# Side-chain replacements in an antibody Fv against an Rrf2 family regulator

The site on this Rrf2 family transcriptional regulator from Anaerolinea poses a problem of mixed charge. Acidic and basic side chains lie close together in its loops, next to helices bearing both polar and hydrophobic groups, so a binder residue that attracts one neighbour may repel another. Every structure and binding outcome described here comes from computation rather than experiment.

Target sequence: MTIKIQSIVTNVNDIDLLRCMTISYIFRGGTMFRISRRLDYGLQLMTALAQSDQNHAQATASLADRLGIPLPFLHQIGRSLIQGGLIKATPGPRGGLRLNRRAEDITLLQIVETLEGPVRITPEPNGNGNHHGVNTQVVWESLQNKVMAHLSSIRLSEIASGMESTPEKVFTTFASSN

Starting Fv: VH: QVQLQESGPGLVAPSQSLSITCTVSGFSLKKYGMNWVRQPPGKGLEWLGMIRKSGDIYYNSALKSRLSISKDNSKSQVFLKMNSLHTDDTARYYCARSLPGYFDYWGQGTTVTVSS VL: DIVLTQSPASLSASVGETVTITCRASGNLFKNLAWYQQKQGKSPQLLVYYAYLLADGVPSRFSGSGSGTQYSLKINSLQPDDFGSYYCQHEGGSVTFGGGTKLEIK

This is the structural model for those sequences.
């Protein structure tokens, strides 16, 4: 895994988001906690729109170029965000995408659910194998509850203003100590 | 150990002003919004206004001309002032901590009776 | 401003029954709807946020659902401790509460 090797090399030089993203991949064991490209690109699109003048739509092709996102993929993401009511398209030669609601009224949880469907981090409970004196599902439910609460606590306006000091302090502090 | 506690005057005469203080502990007012909600006896909940962590303030439009909300981050206190009281302003007054879209902790409330 | 209409305004049910309370909005809430329980003489307590997410410590017999303009709170296997008033709430610039539903257990 090229990303895994690269992040290990960068641990020595800097304490930044790249190291935290690579640690997140290792933490997931490659399956459970991976952020999809669709979600990552969708958040980049939403952030770019939140940083823009609300009076002007931005052309999808220009957004794709600035964000480094393949245009067909950005069209797919845009359609989902339009269907979810988070953005709108304006037709015409000066048309494009803009937010459909104020950035302060949009949460990270809404973006995640719009792009990935209902948030489900834990397996569906089925009730088997839990009579051995320890209910491990309580641990996973607690983790899921904390993740949901955190996603619901972050407004798009905070992300767009560069508020990396709120949720991202953990990355900076974690990487700088040791 | 998030705690919220309202402190108010109890009994107030009509036409005078109401001042209620919400004292909080276990969190920083720089990181959370705070809301004021009242409940007249036997009635439902009525939102009065909020102050967001940014310091931005929003009021119930029907009551805006009579309301003032402020906070003191260093004292962990949020303040509600309501002018020109009527007997209809008799209610239990709550402060509540907010996250986007919902209130996760409420104070026990303080009852204010407006009566001559 | 969004208007929230709760129904029914009151209802009676027996312990062990399942009840559903509804909240209808005058416009799309985008699932930004919370439910609160208020027991007699007590402060409101959060039950559900974002239409379907249970607040910490809330029993799984409570569930929320809905989207758009129609939302519901369902209480399975009613317990004596569940009676009281229930309110829906939305934030969209300003905050709005529903009119409440009084649940009486018989």
């Amino acid at each position: 895994m090229t990303i895994k090797i690269q992040s290990i090399v960068t641990n020595v030089n800097d304490i930044d988001l790249l190291r935290c993203m690579t640690i997140s991949y290792i933490f997931r064991g490659g399956t459970m906690f991976r952020i999809s490209r669709r979600l990552d690109y969708g958040l980049q699109l939403m952030t770019a729109l939140a940083q823009s003048d609300q009076n002007h739509a931005q052309a999808t092709a220009s957004l794709a170029d600035r964000l480094g996102i393949p245009l067909p993929f950005l069209h797919q993401i845009g359609r989902s965000l339009i269907q979810g009511g988070l953005i709108k398209a304006t037709p015409g030669p000066r048309g494009g995408l803009r937010l459909n609601r104020r950035a302060e009224d949009i949460t990270l949880l809404q973006i995640v659910e719009t792009l990935e469907g209902p948030v489900r981090i834990t397996p569906e409970p089925n009730g088997n194998g839990n009579h051995h004196g320890v209910n491990t599902q309580v641990v996973w439910e607690s983790l899921q509850n904390k993740v949901m609460a955190h996603l619901s606590s972050i407004r798009l306006s905070e992300i767009a203003s560069g508020m990396e000091s709120t949720p991202e302090k953990v990355f900076t502090t974690f990487a700088s100590s040791n | 150990q998030v705690q919220l506690q309202e402190s108010g005057p109890g009994l107030v005469a009509p036409s005078q002003s109401l001042s209620i203080t919400c004292t909080v502990s276990g969190f920083s007012l720089k990181k959370y919004g705070m809301n004021w909600v009242r409940q007249p006896p036997g009635k439902g909940l009525e939102w009065l206004g909020m102050i967001r962590k940014s310091g931005d303030i929003y009021y119930n439009s029907a009551l805006k001309s009579r309301l003032s909300i402020s906070k003191d981050n260093s004292k962990s206190q949020v303040f509600l002032k309501m002018n020109s009281l009527h007997t209809d302003d008799t209610a239990r007054y709550y402060c509540a901590r907010s996250l986007p879209g919902y209130f996760d902790y409420w104070g026990q409330g303080t009852t204010v009776t407006v009566s001559s | 401003d969004i208007v929230l209409t709760q129904s029914p305004a009151s209802l009676s049910a027996s312990v062990g029954e399942t009840v559903t309370i509804t909240c209808r909005a005058s416009g799309n809430l985008f699932k930004n709807l919370a439910w609160y329980q208020q027991k007699q003489g007590k402060s409101p307590q959060l039950l559900v946020y974002y239409a379907y997410l249970l607040a910490d410590g809330v029993p799984s017999r409570f569930s929320g659902s809905g989207s758009g303009t129609q939302y519901s709170l369902k209480i399975n296997s009613l317990q004596p401790d569940d009676f009281g008033s229930y309110y829906c709430q939305h934030e969209g610039g300003s905050v709005t509460f529903g009119g409440g539903t009084k649940l009486e257990i018989k």

The prefixes H: and L: mark the binder's heavy and light chains, and unprefixed residues belong to the target. Numbering is sequential along each chain and follows no antibody scheme. Each mutant is made from the running best and compared with it.

## H:K53R

The computed reading of H:K53R, in CDR-H2, is a gain in affinity. The original lysine forms a salt bridge with Glu158 on a target helix. Arginine keeps that bridge and adds a hydrogen bond to the backbone of Ser153, plausibly because its broad guanidinium group can serve both partners. This appears to outweigh the loss of a salt bridge between H:Arg52 and Glu104. The mutant becomes the running best.

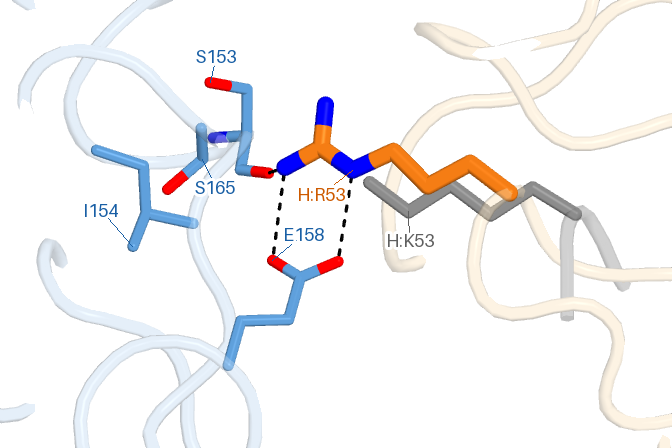
H:K53R near Ser153 and Glu158, with the old side chain in gray, the new one in orange and target residues in blue. Each close-up shows one of several predicted models, with close polar atoms joined by dashes; only those that persist from model to model count as bonds in the text.

## L:Y52K

With L:Y52K, in CDR-L2, predicted binding comes out weaker than for the running best. The tyrosine hydrogen-bonds to the helical residue Glu113. Lysine could in principle pair with that carboxylate, but it only grazes Pro118. The rigid ring probably places a donor where the flexible chain does not, and L:Tyr52 stays.

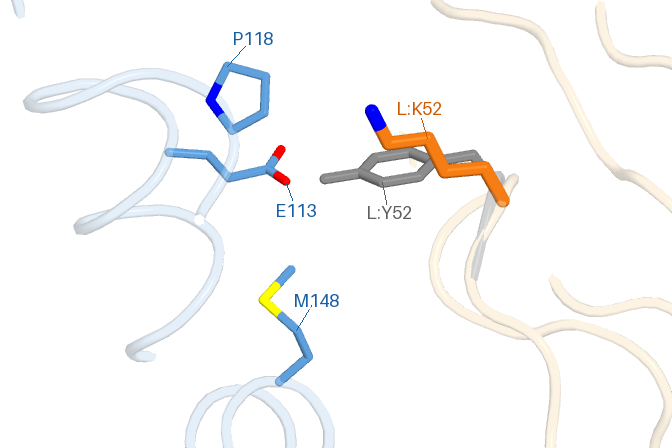
L:Y52K with Glu113, Pro118 and Met148.

## L:E91N

Mutant L:E91N, in CDR-L3, shows a computed loss in affinity. The glutamate forms a salt bridge with Arg155 in a target loop, whereas the shorter, neutral asparagine finds no lasting partner. The pose also shifts: H:Arg52 leaves Arg155 and approaches Arg102, while H:Arg53 gives up its bond to Ser153 and pairs with Glu104. The original bridge therefore seems to help position the whole Fv, and it is retained.

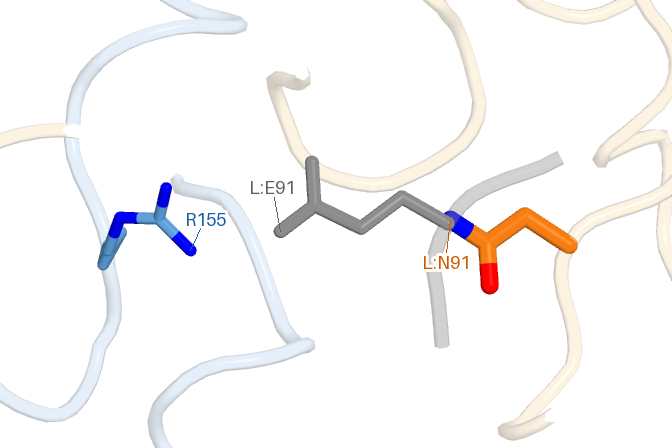
L:E91N beside Arg155.

## L:Y52D

The predicted affinity of the L:Y52D mutant sinks far below that of the running best. No reliable bound arrangement emerges, so the new contacts cannot be read. Aspartate removes the hydroxyl that bonds to Glu113 and would bring negative charge near that acid, which may explain why it fares worse than lysine. Neither charge substitutes for tyrosine, which is kept.

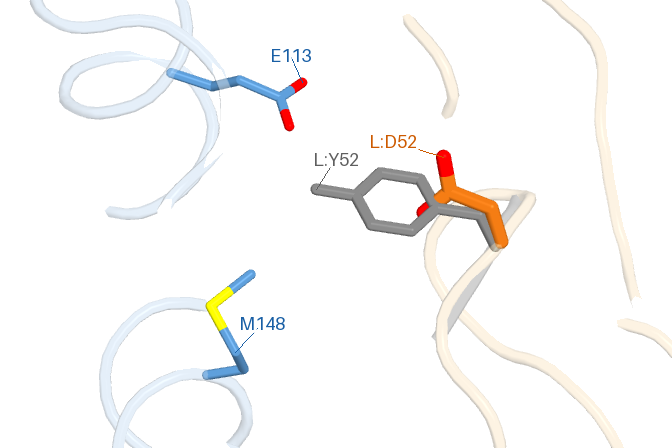
L:Y52D laid onto the pose of the running best, with Glu113 and Met148.

## H:S54E and L:L53Y

The mutant combining H:S54E in CDR-H2 with L:L53Y in CDR-L2, set against the running best, is predicted to be a far weaker binder. H:Ser54 has no persistent contact, and the glutamate that replaces it sits near the similarly charged Glu158. L:Leu53 rests against Met148. Tyrosine keeps that contact, reaches Leu109, and hydrogen-bonds to Glu113 and the backbone of Val119. Elsewhere, L:Tyr49 meets Met148, but L:Phe30 loses its backbone bond to Gln110.

Charge repulsion or displacement by the larger ring could each outweigh the added contacts. The effects cannot be separated, and neither replacement is carried forward.

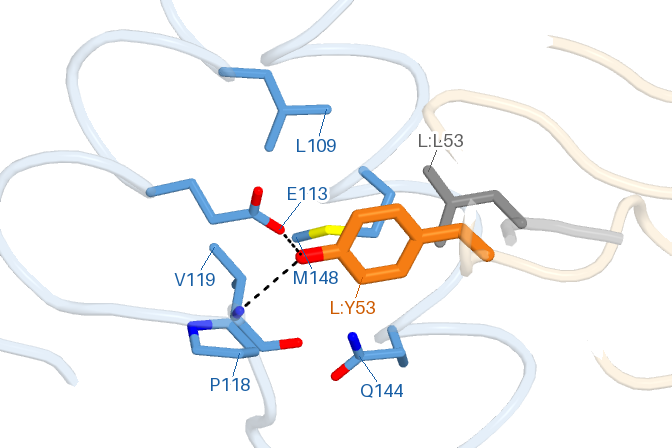
L:L53Y among Leu109, Glu113, Val119 and Met148.

## L:F30L

For L:F30L, in CDR-L1, the prediction is a gain in affinity. Like phenylalanine, leucine lies against Gly85 and Arg101 and preserves the backbone hydrogen bond to Gln110. Nearby, L:Asn28 gains a backbone hydrogen bond to Arg101, although H:Arg52 now lies near the positive Arg102. The smaller hydrophobic side chain may let CDR-L1 settle more closely against the target's loops. This mutant becomes the running best.

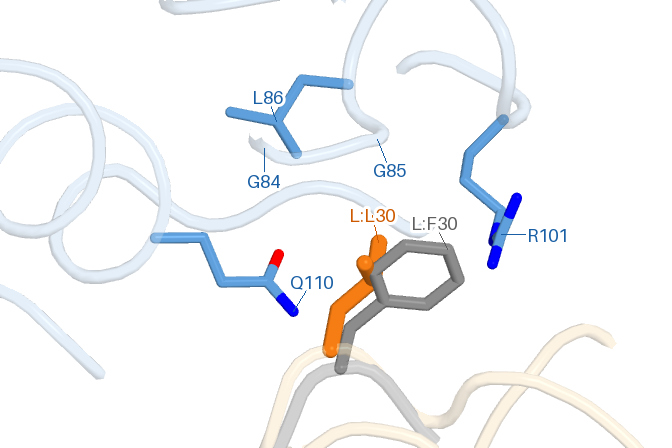
L:F30L with Gly85, Arg101 and Gln110.

## H:R53H

With H:R53H, modelled binding is weaker than for the running best. Arginine at this CDR-H2 position engages both Glu158 and the Ser153 backbone, while histidine, shorter and mostly uncharged, only brushes Glu158. H:Arg52 also loses a salt bridge with Asp105 and its packing against Arg155, and a new backbone bond from L:Gly93 to Asp105 does not appear to compensate. Together with the lysine result, this suggests that both reach and positive charge matter. H:Arg53 stays.

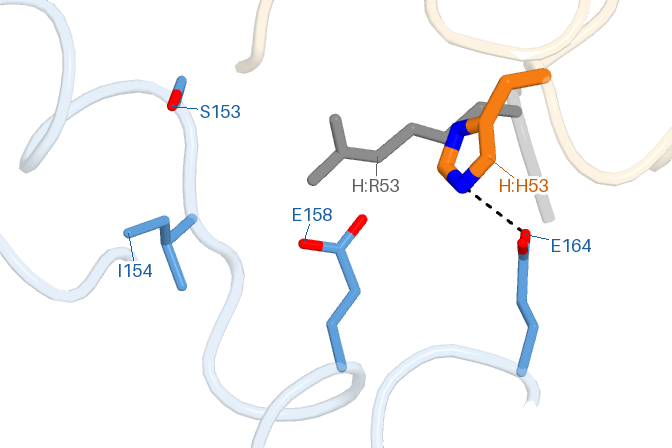
H:R53H near Ser153 and Glu158.

## H:R52N and H:Y102F

The mutant carrying H:R52N in CDR-H2 and H:Y102F in CDR-H3 registers a predicted loss in affinity. H:Arg52 bridges to Asp105 and lies against Arg155, despite the positive charge on Arg155 and nearby Arg102. Asparagine relieves that repulsion but makes no sustained contact. H:Tyr102 only skims Ala149 and Ser152, and phenylalanine keeps just the faint touch on Ser152. L:Gly93 again gains its backbone bond to Asp105.

Removing the arginine is the larger change in contacts, but the loss cannot be assigned to either replacement alone. Both are discarded.

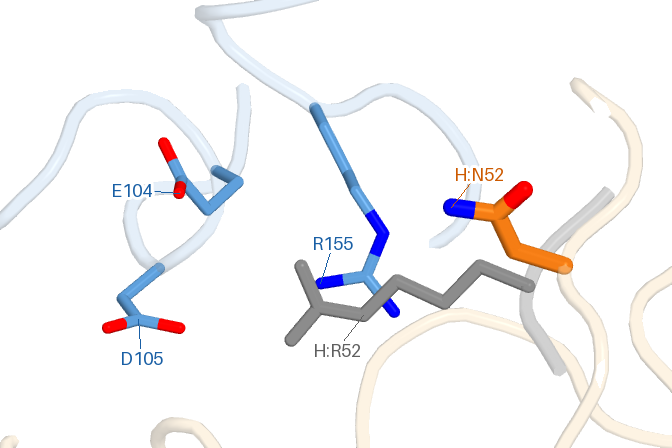
H:R52N with Glu104, Asp105 and Arg155.

## H:Y58S

The computed affinity of the H:Y58S mutant falls below that of the running best. This CDR-H2 tyrosine makes only marginal contact with Arg102 and Glu104, and serine makes none that holds. The larger change is indirect: H:Arg52 loses its hold on Asp105 and Arg155, while L:Gly93 bonds to Asp105 through its backbone. The ring may help support the arginine, and H:Tyr58 is retained.

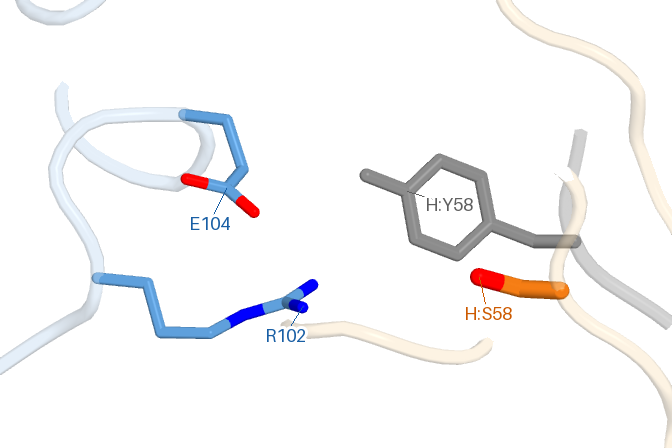
H:Y58S near Arg102 and Glu104.

## L:Y50H

The L:Y50H mutant, altered in CDR-L2, is predicted to bind about as well as the running best. Tyrosine lies across Leu109, Gln110 and Glu113 and hydrogen-bonds to Glu113. Histidine keeps all of this except the Gln110 contact. L:Lys31 loses its salt bridge with Glu113, and L:Gly93 gains the backbone bond to Asp105. A smaller ring that can still donate a hydrogen bond seems adequate, but it offers no clear advantage and is not adopted.

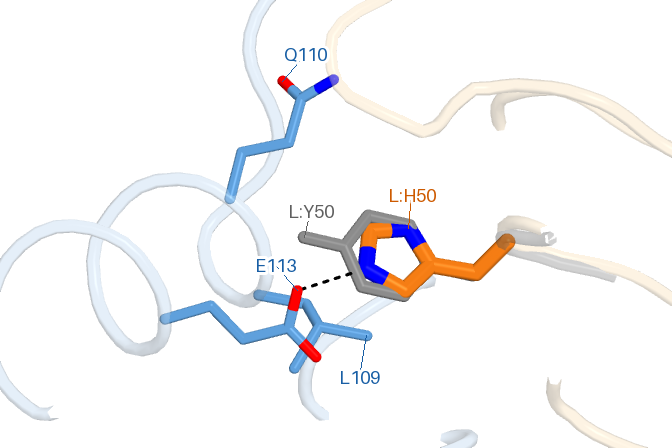
L:Y50H with Leu109, Gln110 and Glu113.

## L:E91Y

The calculation for L:E91Y points to a large loss in affinity. The CDR-L3 glutamate that pairs with Arg155 is gone, and the mutant cannot be placed on the target with any certainty. Tyrosine, like asparagine, lacks the negative charge, and its bulk may additionally crowd the interface. L:Glu91 stays.

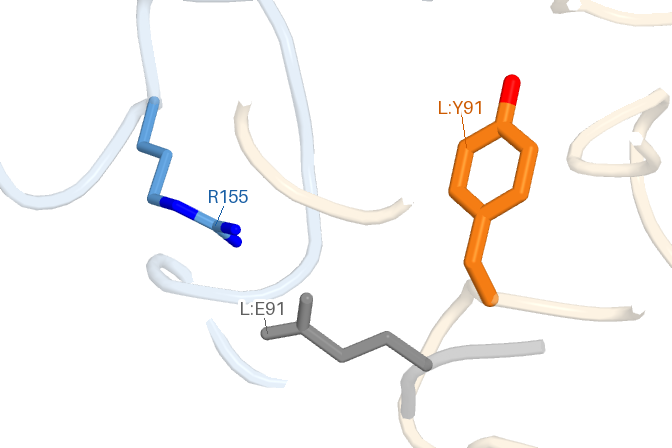
L:E91Y and the target's Arg155.

## H:Y102R and L:G93R

With H:Y102R in CDR-H3 and L:G93R in CDR-L3, predicted binding comes out stronger than for the running best. Where tyrosine had only light contact, H:Arg102 hydrogen-bonds to Ser152 and the backbone of Ala149. L:Gly93 is at the fringe of the target's Arg102 and Asp105. Its replacement, L:Arg93, lies along Arg102 and Glu104 and forms a salt bridge with Glu104, at the price of approaching the positive charge of Arg102.

Glu104 also gains a salt bridge from H:Arg52, which moves clear of Arg102, and a hydrogen bond from H:Tyr58, although the acidic H:Asp56 now sits close by. Long hydrogen-bond donors appear to suit both patches, but their separate contributions are unknown. Both replacements enter the running best.

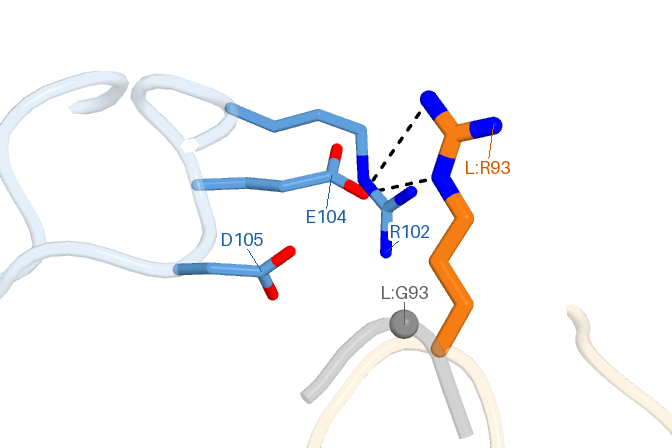
L:G93R with the target's Arg102, Glu104 and Asp105.

## H:Y58I

Mutant H:Y58I, evaluated against the target, gives a predicted loss in affinity. The CDR-H2 tyrosine now hydrogen-bonds to Glu104, which isoleucine cannot do, and the new side chain finds no other stable contact. As with serine, H:Arg52 stops resting against Arg155. Neither a small polar group nor a branched hydrophobic one seems to reproduce the ring's reach and support, so H:Tyr58 is kept.

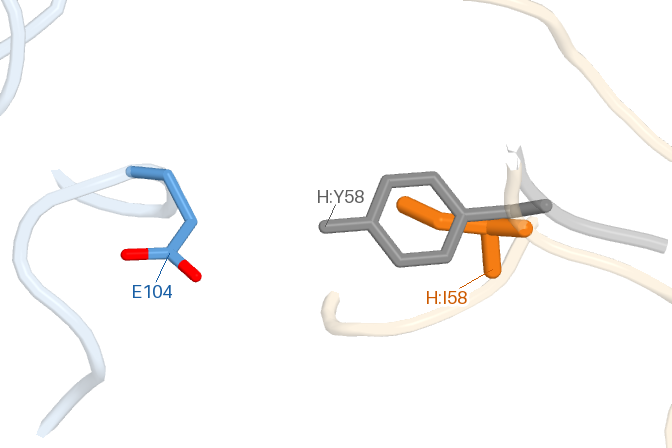
H:Y58I beside Glu104.

## H:K31T

The modelled affinity of the H:K31T mutant stays about level with the running best. This CDR-H1 lysine has only glancing contact with Asn13 and Ser176, and threonine settles against Ser176. No salt bridge or hydrogen bond is gained or lost, consistent with a tolerant position at the rim. The replacement is not carried forward.

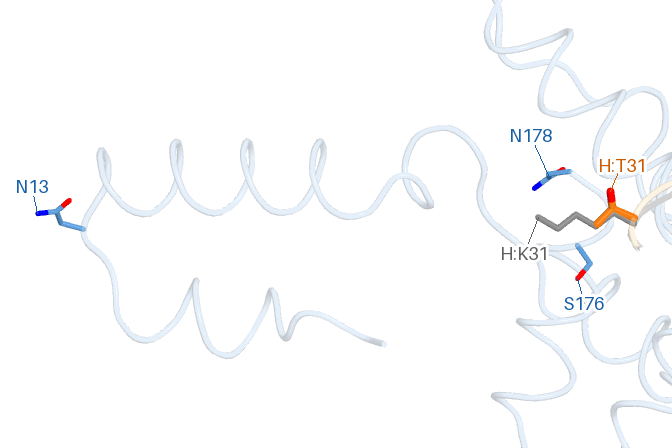
H:K31T near Asn13, Ser176 and Asn178.

## The best design and what the predictions favor

The best design overall carries H:K53R, H:Y102R, L:F30L and L:G93R. It is predicted to bind far better than the starting Fv, and its interface is modelled with confidence.

Final Fv: VH: QVQLQESGPGLVAPSQSLSITCTVSGFSLKKYGMNWVRQPPGKGLEWLGMIRRSGDIYYNSALKSRLSISKDNSKSQVFLKMNSLHTDDTARYYCARSLPGRFDYWGQGTTVTVSS VL: DIVLTQSPASLSASVGETVTITCRASGNLLKNLAWYQQKQGKSPQLLVYYAYLLADGVPSRFSGSGSGTQYSLKINSLQPDDFGSYYCQHEGRSVTFGGGTKLEIK

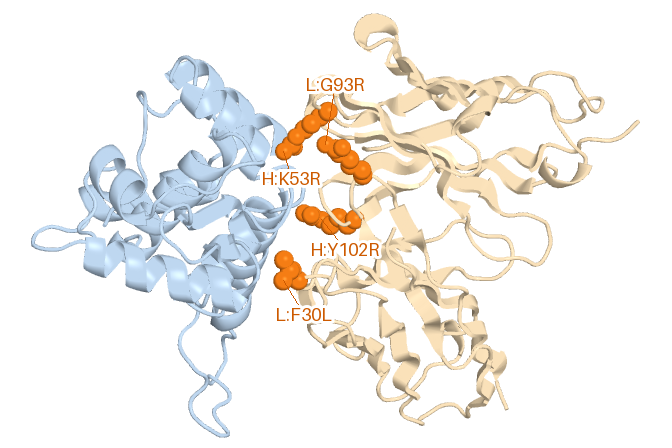
The whole final complex, with the target in pale blue, the binder in pale orange and side chains that differ from the start as orange spheres.

The predictions favor charges matched to individual partners. Arg155 calls for an acid at L:91, and Glu158 with the Ser153 backbone is best served by arginine at H:53. The Glu104 and Asp105 loop suits long donors, supplied by H:Arg52, H:Tyr58 and L:Arg93, while H:Arg102 reaches Ala149 and Ser152. The support for L:Arg93 and H:Arg102 applies to them as a pair.

Around Glu113, the models favor rings that donate hydrogen bonds: tyrosine at L:52, and tyrosine or histidine at L:50. Leucine is preferred to phenylalanine at L:30 beside Arg101, and H:31 accepts either lysine or threonine.

The predictions argue against removing the acid at L:91, putting lysine or aspartate at L:52, shortening H:Arg53 or giving up the ring at H:58. They also disfavor H:R52N with H:Y102F, and H:S54E with L:L53Y, the latter showing that added contacts need not improve predicted binding.